# Nanobody mutations at the interface with an EthD domain-containing protein

The target was an EthD domain-containing protein from leotiomyceta.

Target sequence: MSITLTFLYPNDADATHDLEYYKNFHMPLMQKHWAKYGLKRWTVSELLPNTDGSPVPYVFYGVIELESAEQLQAAFADAAGDEMANDVKNYTSVKPAVLVGKIVRDVQL

Starting nanobody, numbered sequentially along the chain: QVQLVETGGGLVQPGGSLRLSCAASGFDFKWTNMGWARQVPGKGLEWVSRITLYGFAAYQDSVKGRFTISRDNAKSTVYLQMNSLKPEDTAVYYCAKHESTKNGGYVLWGQGTQVTVSS

The two are predicted to dock like this:
């Protein structure tokens, strides 16, 4: 049914990331462009520290849920959304790892 | 200054193949979505394919399964592999980069490369 995109921002030694920009400007920009493509929800999470003090592998991640794979394809085809791509360098110096998933079970509690 | 240079066009018989290349300069290519559009005689300009900075591709329905877009960030180059070509694919093919702005954007492309599919 739904498709998820997960963007994981790596904790590389010389990487720079701006979580405030990401959560307050970039993800709302994504919403502006992708609302018409079945956008259901999005979240931004900051990783909590490991209990043993070791470095976390990522500093934060965003999750985007869309209604269907067809709508994701339409979103990728829309050149107006290139504004989002051009904005990525404004909040990170490294590309995120990107995971595309299909929700295979969805339980509302 | 942004420059896009398309190459690889030519004359090919129906069912044949061509590989188009677009050499890009003047911008941060690896952080930019890229695409291909074509000017079909008598029909105006239409988009063909798009590839995101992450490598995800999208295609116009009429070319799905026959065309493949790809990119090489080290060479700042985007490619379009065109297989099973049909006379309807005859067009000038343009590489495209969208310049997004707050009030809109525009598509930048080069001089184009002619593809002619004819017996």
């Amino acid at each position: 049914m739904s498709i998820t995109l997960t963007f994981l921002y790596p904790n590389d030694a010389d990487a720079t990331h701006d979580l405030e920009y990401y959560k307050n400007f970039h993800m709302p920009l994504m919403q502006k462009h992708w609302a018409k493509y079945g956008l259901k929800r999005w979240t931004v999470s900051e990783l909590l520290p490991n209990t043993d003090g070791s470095p976390v592998p990522y500093v934060f991640y965003g999750v985007i849920e869309l209604e269907s794979a067809e709508q994701l394809q339409a979103a990728f085809a829309d050149a107006a959304g290139d504004e989002m791509a051009n904005d990525v360098k404004n909040y990170t110096s490294v590309k995120p790892a990107v995971l595309v998933g299909k929700i295979v079970r969805d339980v509302q509690l | 200054q942004v420059q896009l240079v398309e190459t690889g066009g030519g004359l090919v018989q129906p069912g044949g193949s061509l590989r188009l290349s677009c050499a890009a300069s003047g911008f941060d290519f690896k952080w930019t979505n890229m695409g291909w559009a074509r000017q079909v005689p008598g029909k105006g300009l239409e988009w063909v394919s798009r590839i995101t900075l992450y490598g995800f591709a999208a295609y116009q329905d009429s070319v799905k399964g026959r065309f493949t877009i790809s990119r090489d960030n080290a060479k700042s180059t985007v490619y379009l592999q065109m297989n099973s070509l049909k006379p309807e694919d005859t067009a000038v093919y343009y590489c495209a980069k969208h310049e997004s702005t707050k009030n809109g954007g525009y598509v930048l492309w080069g001089q184009g490369t002619q593809v002619t599919v004819s017996s």

All structures and outcomes here came from computational prediction, and none was measured in an experiment.

## Contacts along the target's helices

In round 1, the CDR3 mutation T101K left predicted affinity essentially unchanged, and the starting design remained the parent. The threonine had only grazed target E83, and the lysine found no lasting partner. A positive charge near this glutamate was apparently not enough to produce a useful pairing.

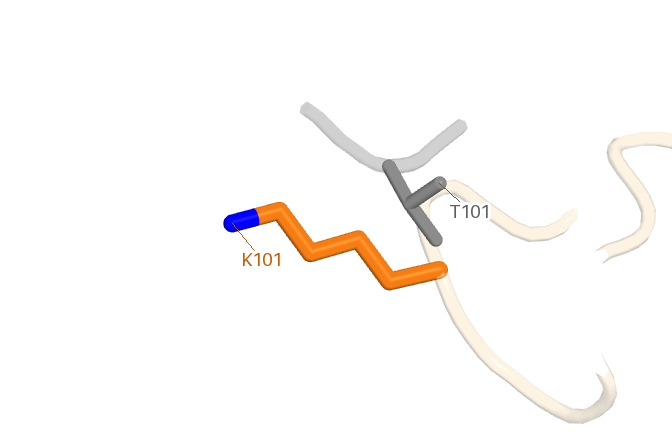
T101K, with the old binder laid onto the new pose, the old side chain gray and the new one orange; target residues, blue in the close-ups, are too distant to be drawn here. Only one of the repeated predictions is pictured each time, with dashes for its possible hydrogen bonds; the description keeps to bonds found in a majority of the models.

Predicted affinity increased in round 2 with T32Y in CDR1, and this variant became the parent. Whereas threonine had scarcely reached target N86, tyrosine rested against it, probably because the longer side chain could span the gap to the helix. Binder L53 also gained packing against target K95, as did binder S100 against target D82.

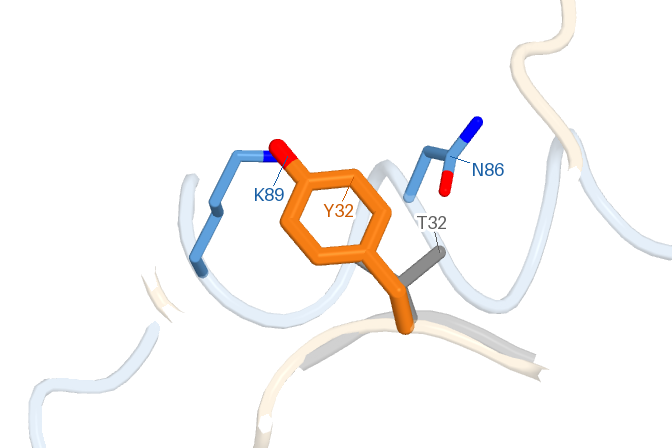
T32Y, shown with target N86 and K89.

Round 3 introduced A58V in CDR2, which increased predicted affinity and was carried forward with T32Y. In the parent, alanine had lain against target A77 alone, while valine reached Q73 and F76 as well. Its branched, nonpolar side chain seemed to fit this helical surface more fully. The contact between binder S100 and target D82 was lost again.

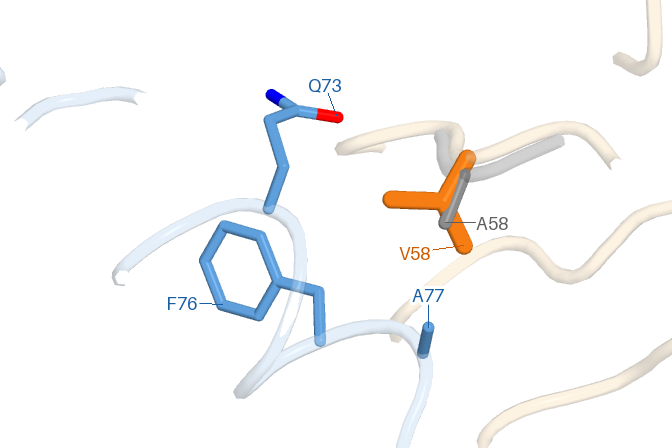
A58V beside target Q73, F76 and A77.

## CDR1 and the target loop around K95

W31L, tested in round 4, decreased predicted affinity sharply and was discarded. The binder's tryptophan had spread across target V88 and K89 in a helix and T92, S93, V94 and K95 in the following loop. Leucine merely brushed this surface, and the backbone hydrogen bonds from binder K30 and L53 to target K95 disappeared. Hydrophobic character alone evidently could not replace the broad indole ring.

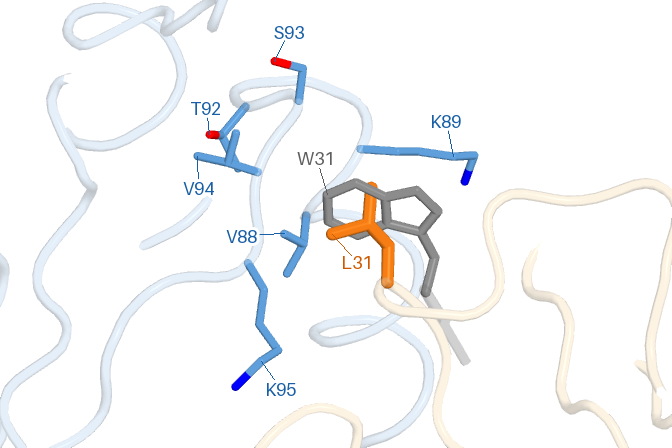
W31L with target V88, K89 and T92 through K95.

Round 5 tried W31D, which decreased predicted affinity, so the parent kept its tryptophan. Aspartate retained only the contact with target K89. Binder K30 lost its backbone bond to target K95, and binder N33 its packing against target D82. The penalty was smaller than for leucine, perhaps because an acidic group was better tolerated near the target's lysines, although no salt bridge was modelled.

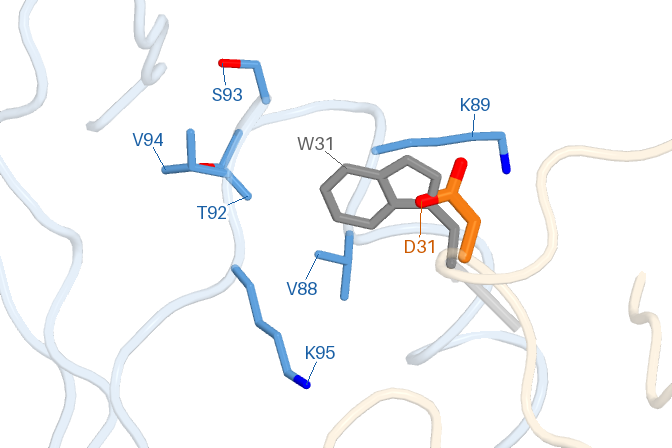
W31D with target V88, K89 and the loop residues T92 through K95.

## CDR2 across the strands and helices

A large decrease in predicted affinity followed Y54A in round 6, and the mutation was dropped. The binder's tyrosine had lain against target F7 and V98, both in strands, and the loop residue P96. With alanine, the nanobody could not be placed reliably on the target, so no new contacts could be described. The ring may have anchored the complex on this hydrophobic patch.

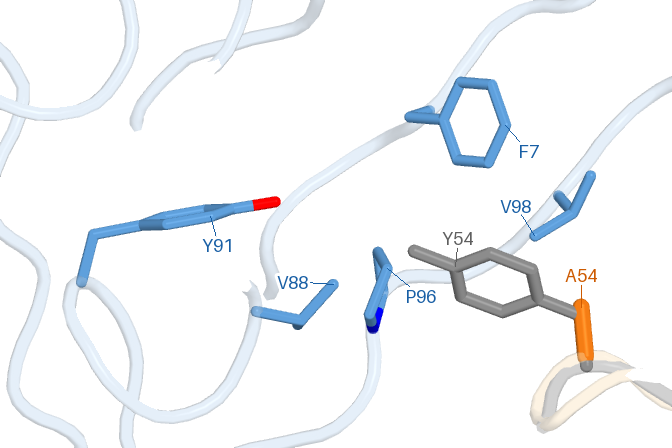
Y54A, shown with target F7, V88, Y91, P96 and V98.

In round 7, R50M decreased predicted affinity steeply and was rejected. Arginine had formed a salt bridge with target D82, donated a hydrogen bond to the backbone of F76 and leaned on A77 and A79. Methionine, long but uncharged, only skimmed F76 and A77. The missing polar interactions were the likeliest cause, though the binder's K30 backbone bond and N33 packing were lost too.

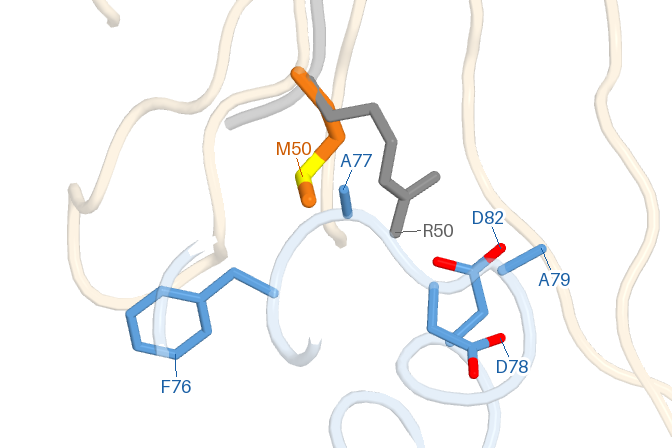
R50M near target F76, A77, D78, A79 and D82.

Round 8 examined Y54T, for which predicted affinity decreased greatly, leaving the parent as it was. Threonine still met target P96 and V98 but fell short of F7. Target K95 also lost its packing with binder W31 and its hydrogen bonds to the backbones of binder K30 and L53. This suggested that the tyrosine both covered F7 and helped seat the neighbouring parts of the binder.

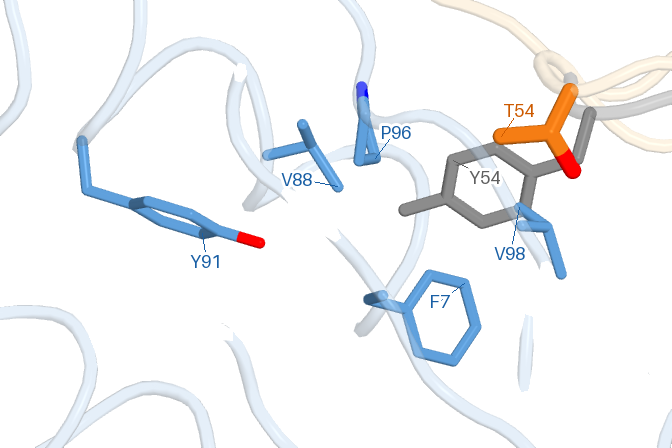
Y54T among target F7, V88, Y91, P96 and V98.

With V58T in round 9, predicted affinity decreased, and valine was retained. Threonine has nearly the same shape but carries a hydroxyl in place of a methyl group. It stayed against target F76 and A77 while losing Q73, and the binder's K30 backbone bond was absent. The comparison pointed to a preference for a nonpolar side chain here.

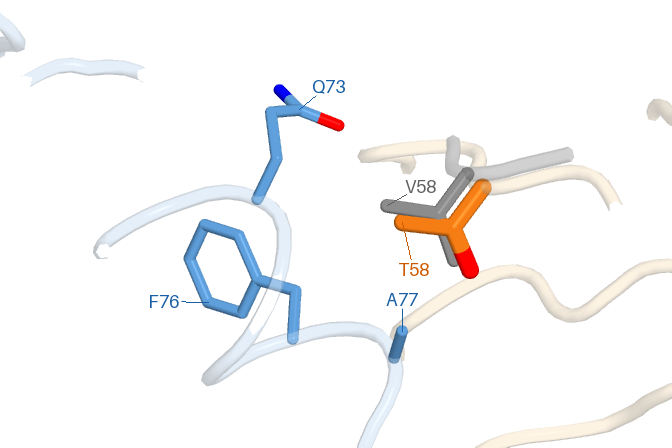
V58T with target Q73, F76 and A77.

## CDR3 beside target E83

Round 10 tested S100Y, which made no appreciable difference to predicted affinity and was not adopted. Serine had contacted target E83. Tyrosine kept that contact, added packing against D82 and formed a hydrogen bond from its own backbone to N86, while binder R50 lost contact with target A79. The richer set of local contacts brought no evident benefit.

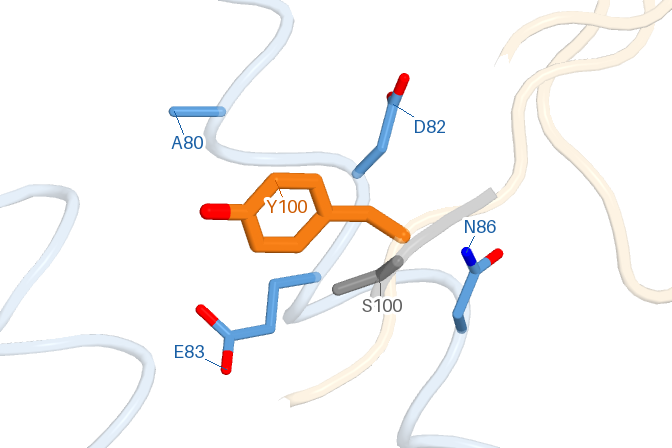
S100Y beside target A80, D82, E83 and N86.

Predicted affinity also held steady with S100A in round 11, so serine stayed in the parent. Alanine sat against target E83 just as serine had, and binder R50 again parted from target A79. The serine hydroxyl therefore seemed dispensable, and the position accommodated both a very small side chain and a large one.

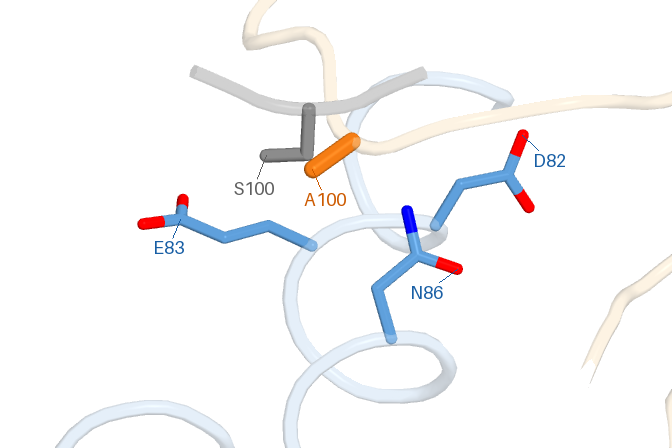
S100A with target D82, E83 and N86.

## The CDR2 face and adjoining CDR1

The CDR2 mutation T52W left predicted affinity about level in round 12 and was not kept. Threonine had touched only target F76, whereas tryptophan also reached target W34, G81 and A85 and hydrogen-bonded to the F76 backbone. Binder S100 regained target D82, but binder F56 lost target V98, and the binder's K30 backbone bond and N33 packing disappeared. The bulky ring may have gained its contacts at the expense of the surrounding fit.

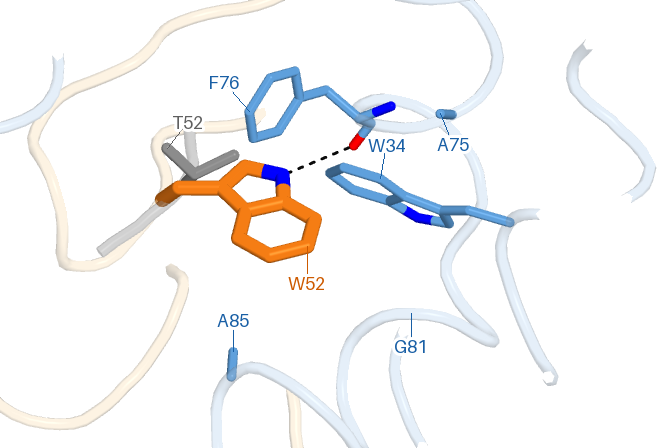
T52W among target W34, A75, F76, G81 and A85.

In round 13, Y54H decreased predicted affinity and was set aside. Histidine preserved the tyrosine's contacts with target F7, P96 and V98, although the binder lost its K30 backbone bond and N33 packing. The decrease was milder than with alanine or threonine, consistent with a ring being valuable here. Being smaller and more polar, histidine probably matched the hydrophobic patch less well than tyrosine.

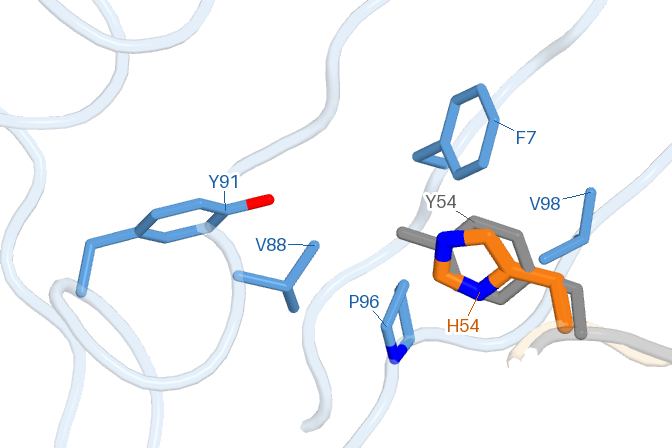
Y54H with target F7, V88, Y91, P96 and V98.

N33L, made in CDR1 in round 14, caused a large decrease in predicted affinity, and the parent was retained. Asparagine had both touched target D82 and hydrogen-bonded to it. Leucine kept the contact without the bond, which probably left a nonpolar group pressed against a charged carboxylate. Elsewhere, binder H98 gained a backbone hydrogen bond to target N86, and binder K30 lost its bond to target K95.

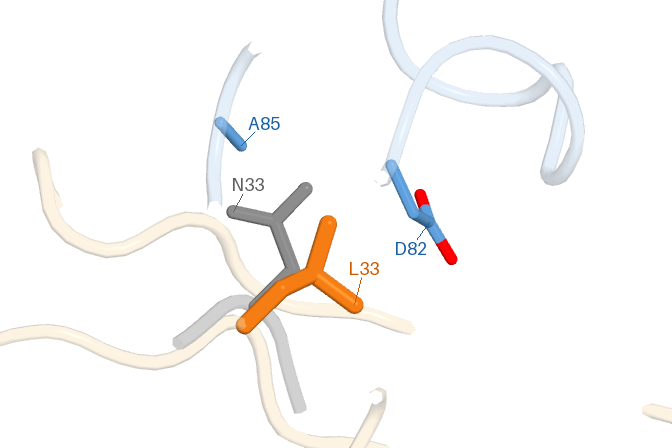
N33L beside target D82 and A85.

Predicted affinity decreased when V58M was tried in round 15, so valine again stayed. Methionine met the same target residues, Q73, F76 and A77, and the local contacts thus did not explain the result. The binder did lose its K30 backbone bond, its N33 packing and the contact between R50 and target A79. A longer, more flexible side chain may have shifted the pose.

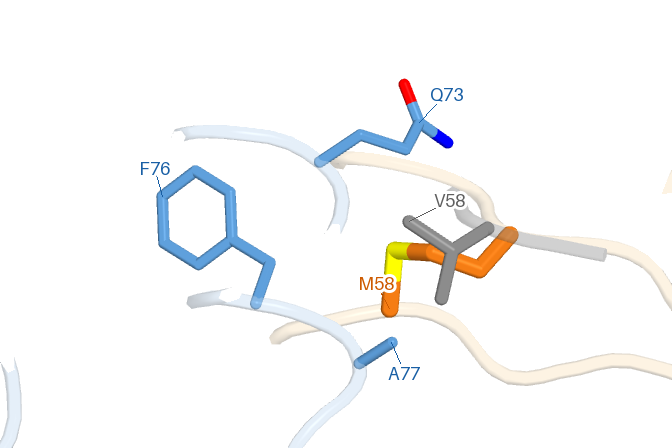
V58M, shown with target Q73, F76 and A77.

## The CDR3 and CDR1 margins

Round 16 brought G105P in CDR3, which increased predicted affinity and joined T32Y and A58V in the parent. Glycine had made no persistent contact, whereas proline settled against target A79. Binder R50 gave up its own contact with A79, and binder N33 lost its packing against target D82 but kept the hydrogen bond. Proline may have helped by adding nonpolar surface, by stiffening the loop, or both.

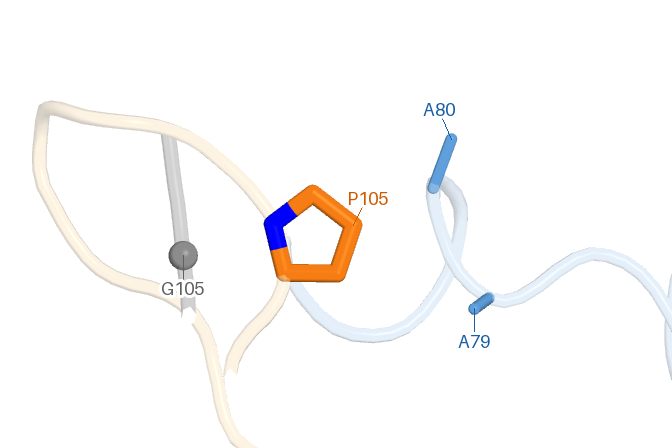
G105P with target A79 and A80.

In round 17, S100Y was repeated on the proline-containing parent, with no clear change in predicted affinity, and was again left out. Where serine had met only target E83, tyrosine lay against D82, E83 and N86 and formed a hydrogen bond to E83. Extra contacts on this polar surface may have done little more than replace interactions with water.

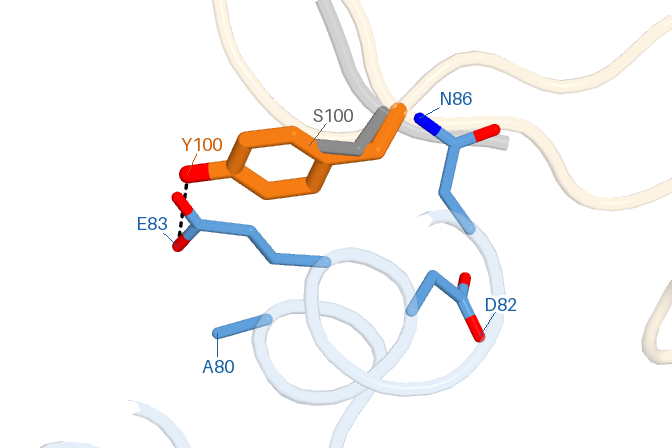
S100Y in round 17, with target A80, D82, E83 and N86.

The CDR1 mutation K30N left predicted affinity much the same in round 18, and lysine was kept. Asparagine preserved the backbone hydrogen bond to target K95 and added further hydrogen bonding and packing with that residue. These additions gave no clear advantage, suggesting that the position contributed mainly through its backbone.

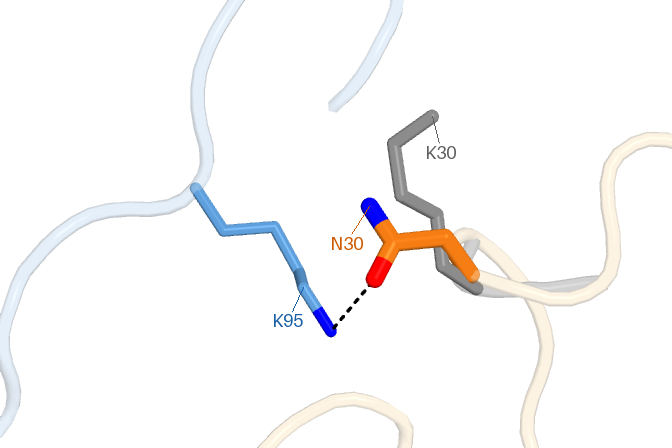
K30N beside target K95.

## The interface as a whole

The best design combined T32Y, A58V and G105P. Its predicted affinity was far higher than that of the starting nanobody, and its interface was modelled with confidence.

Final sequence: QVQLVETGGGLVQPGGSLRLSCAASGFDFKWYNMGWARQVPGKGLEWVSRITLYGFAVYQDSVKGRFTISRDNAKSTVYLQMNSLKPEDTAVYYCAKHESTKNGPYVLWGQGTQVTVSS

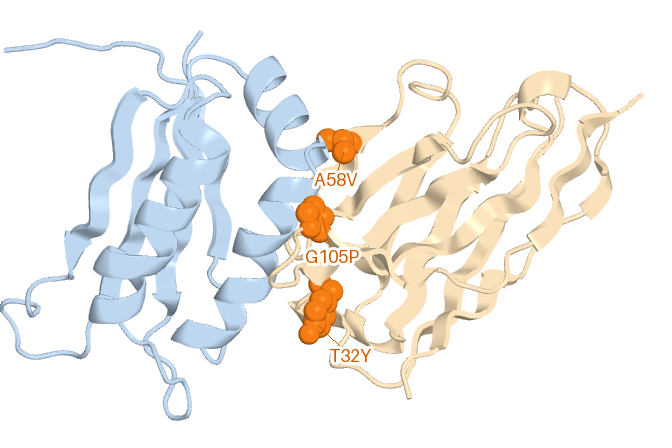
The whole final complex, with the target pale blue, the binder pale orange and the side chains that differ from the start (T32Y, A58V and G105P) as orange spheres.

The predictions favored a binder that combined large aromatic side chains with polar partners for target D82. Binder W31 covered the target's helix and loop from V88 to K95, and binder Y54 covered the hydrophobic patch of F7, P96 and V98. Every replacement tried at either position decreased predicted affinity. Target D82 was best served by a positive charge at binder position 50 and a hydrogen-bond donor at position 33, supplied by arginine and asparagine.

Around this core, the predictions preferred tyrosine at binder position 32 against target N86, and proline at position 105 against target A79. At position 58, the compact, nonpolar valine suited target Q73, F76 and A77 better than the smaller alanine, the more polar threonine or the longer methionine. Binder positions 30, 52, 100 and 101 tolerated the mutations tried without benefiting, even when contacts were added. The changes to avoid, according to the predictions, were shrinking the aromatic side chains at positions 31 and 54 and replacing the polar partners of target D82 with hydrophobic residues.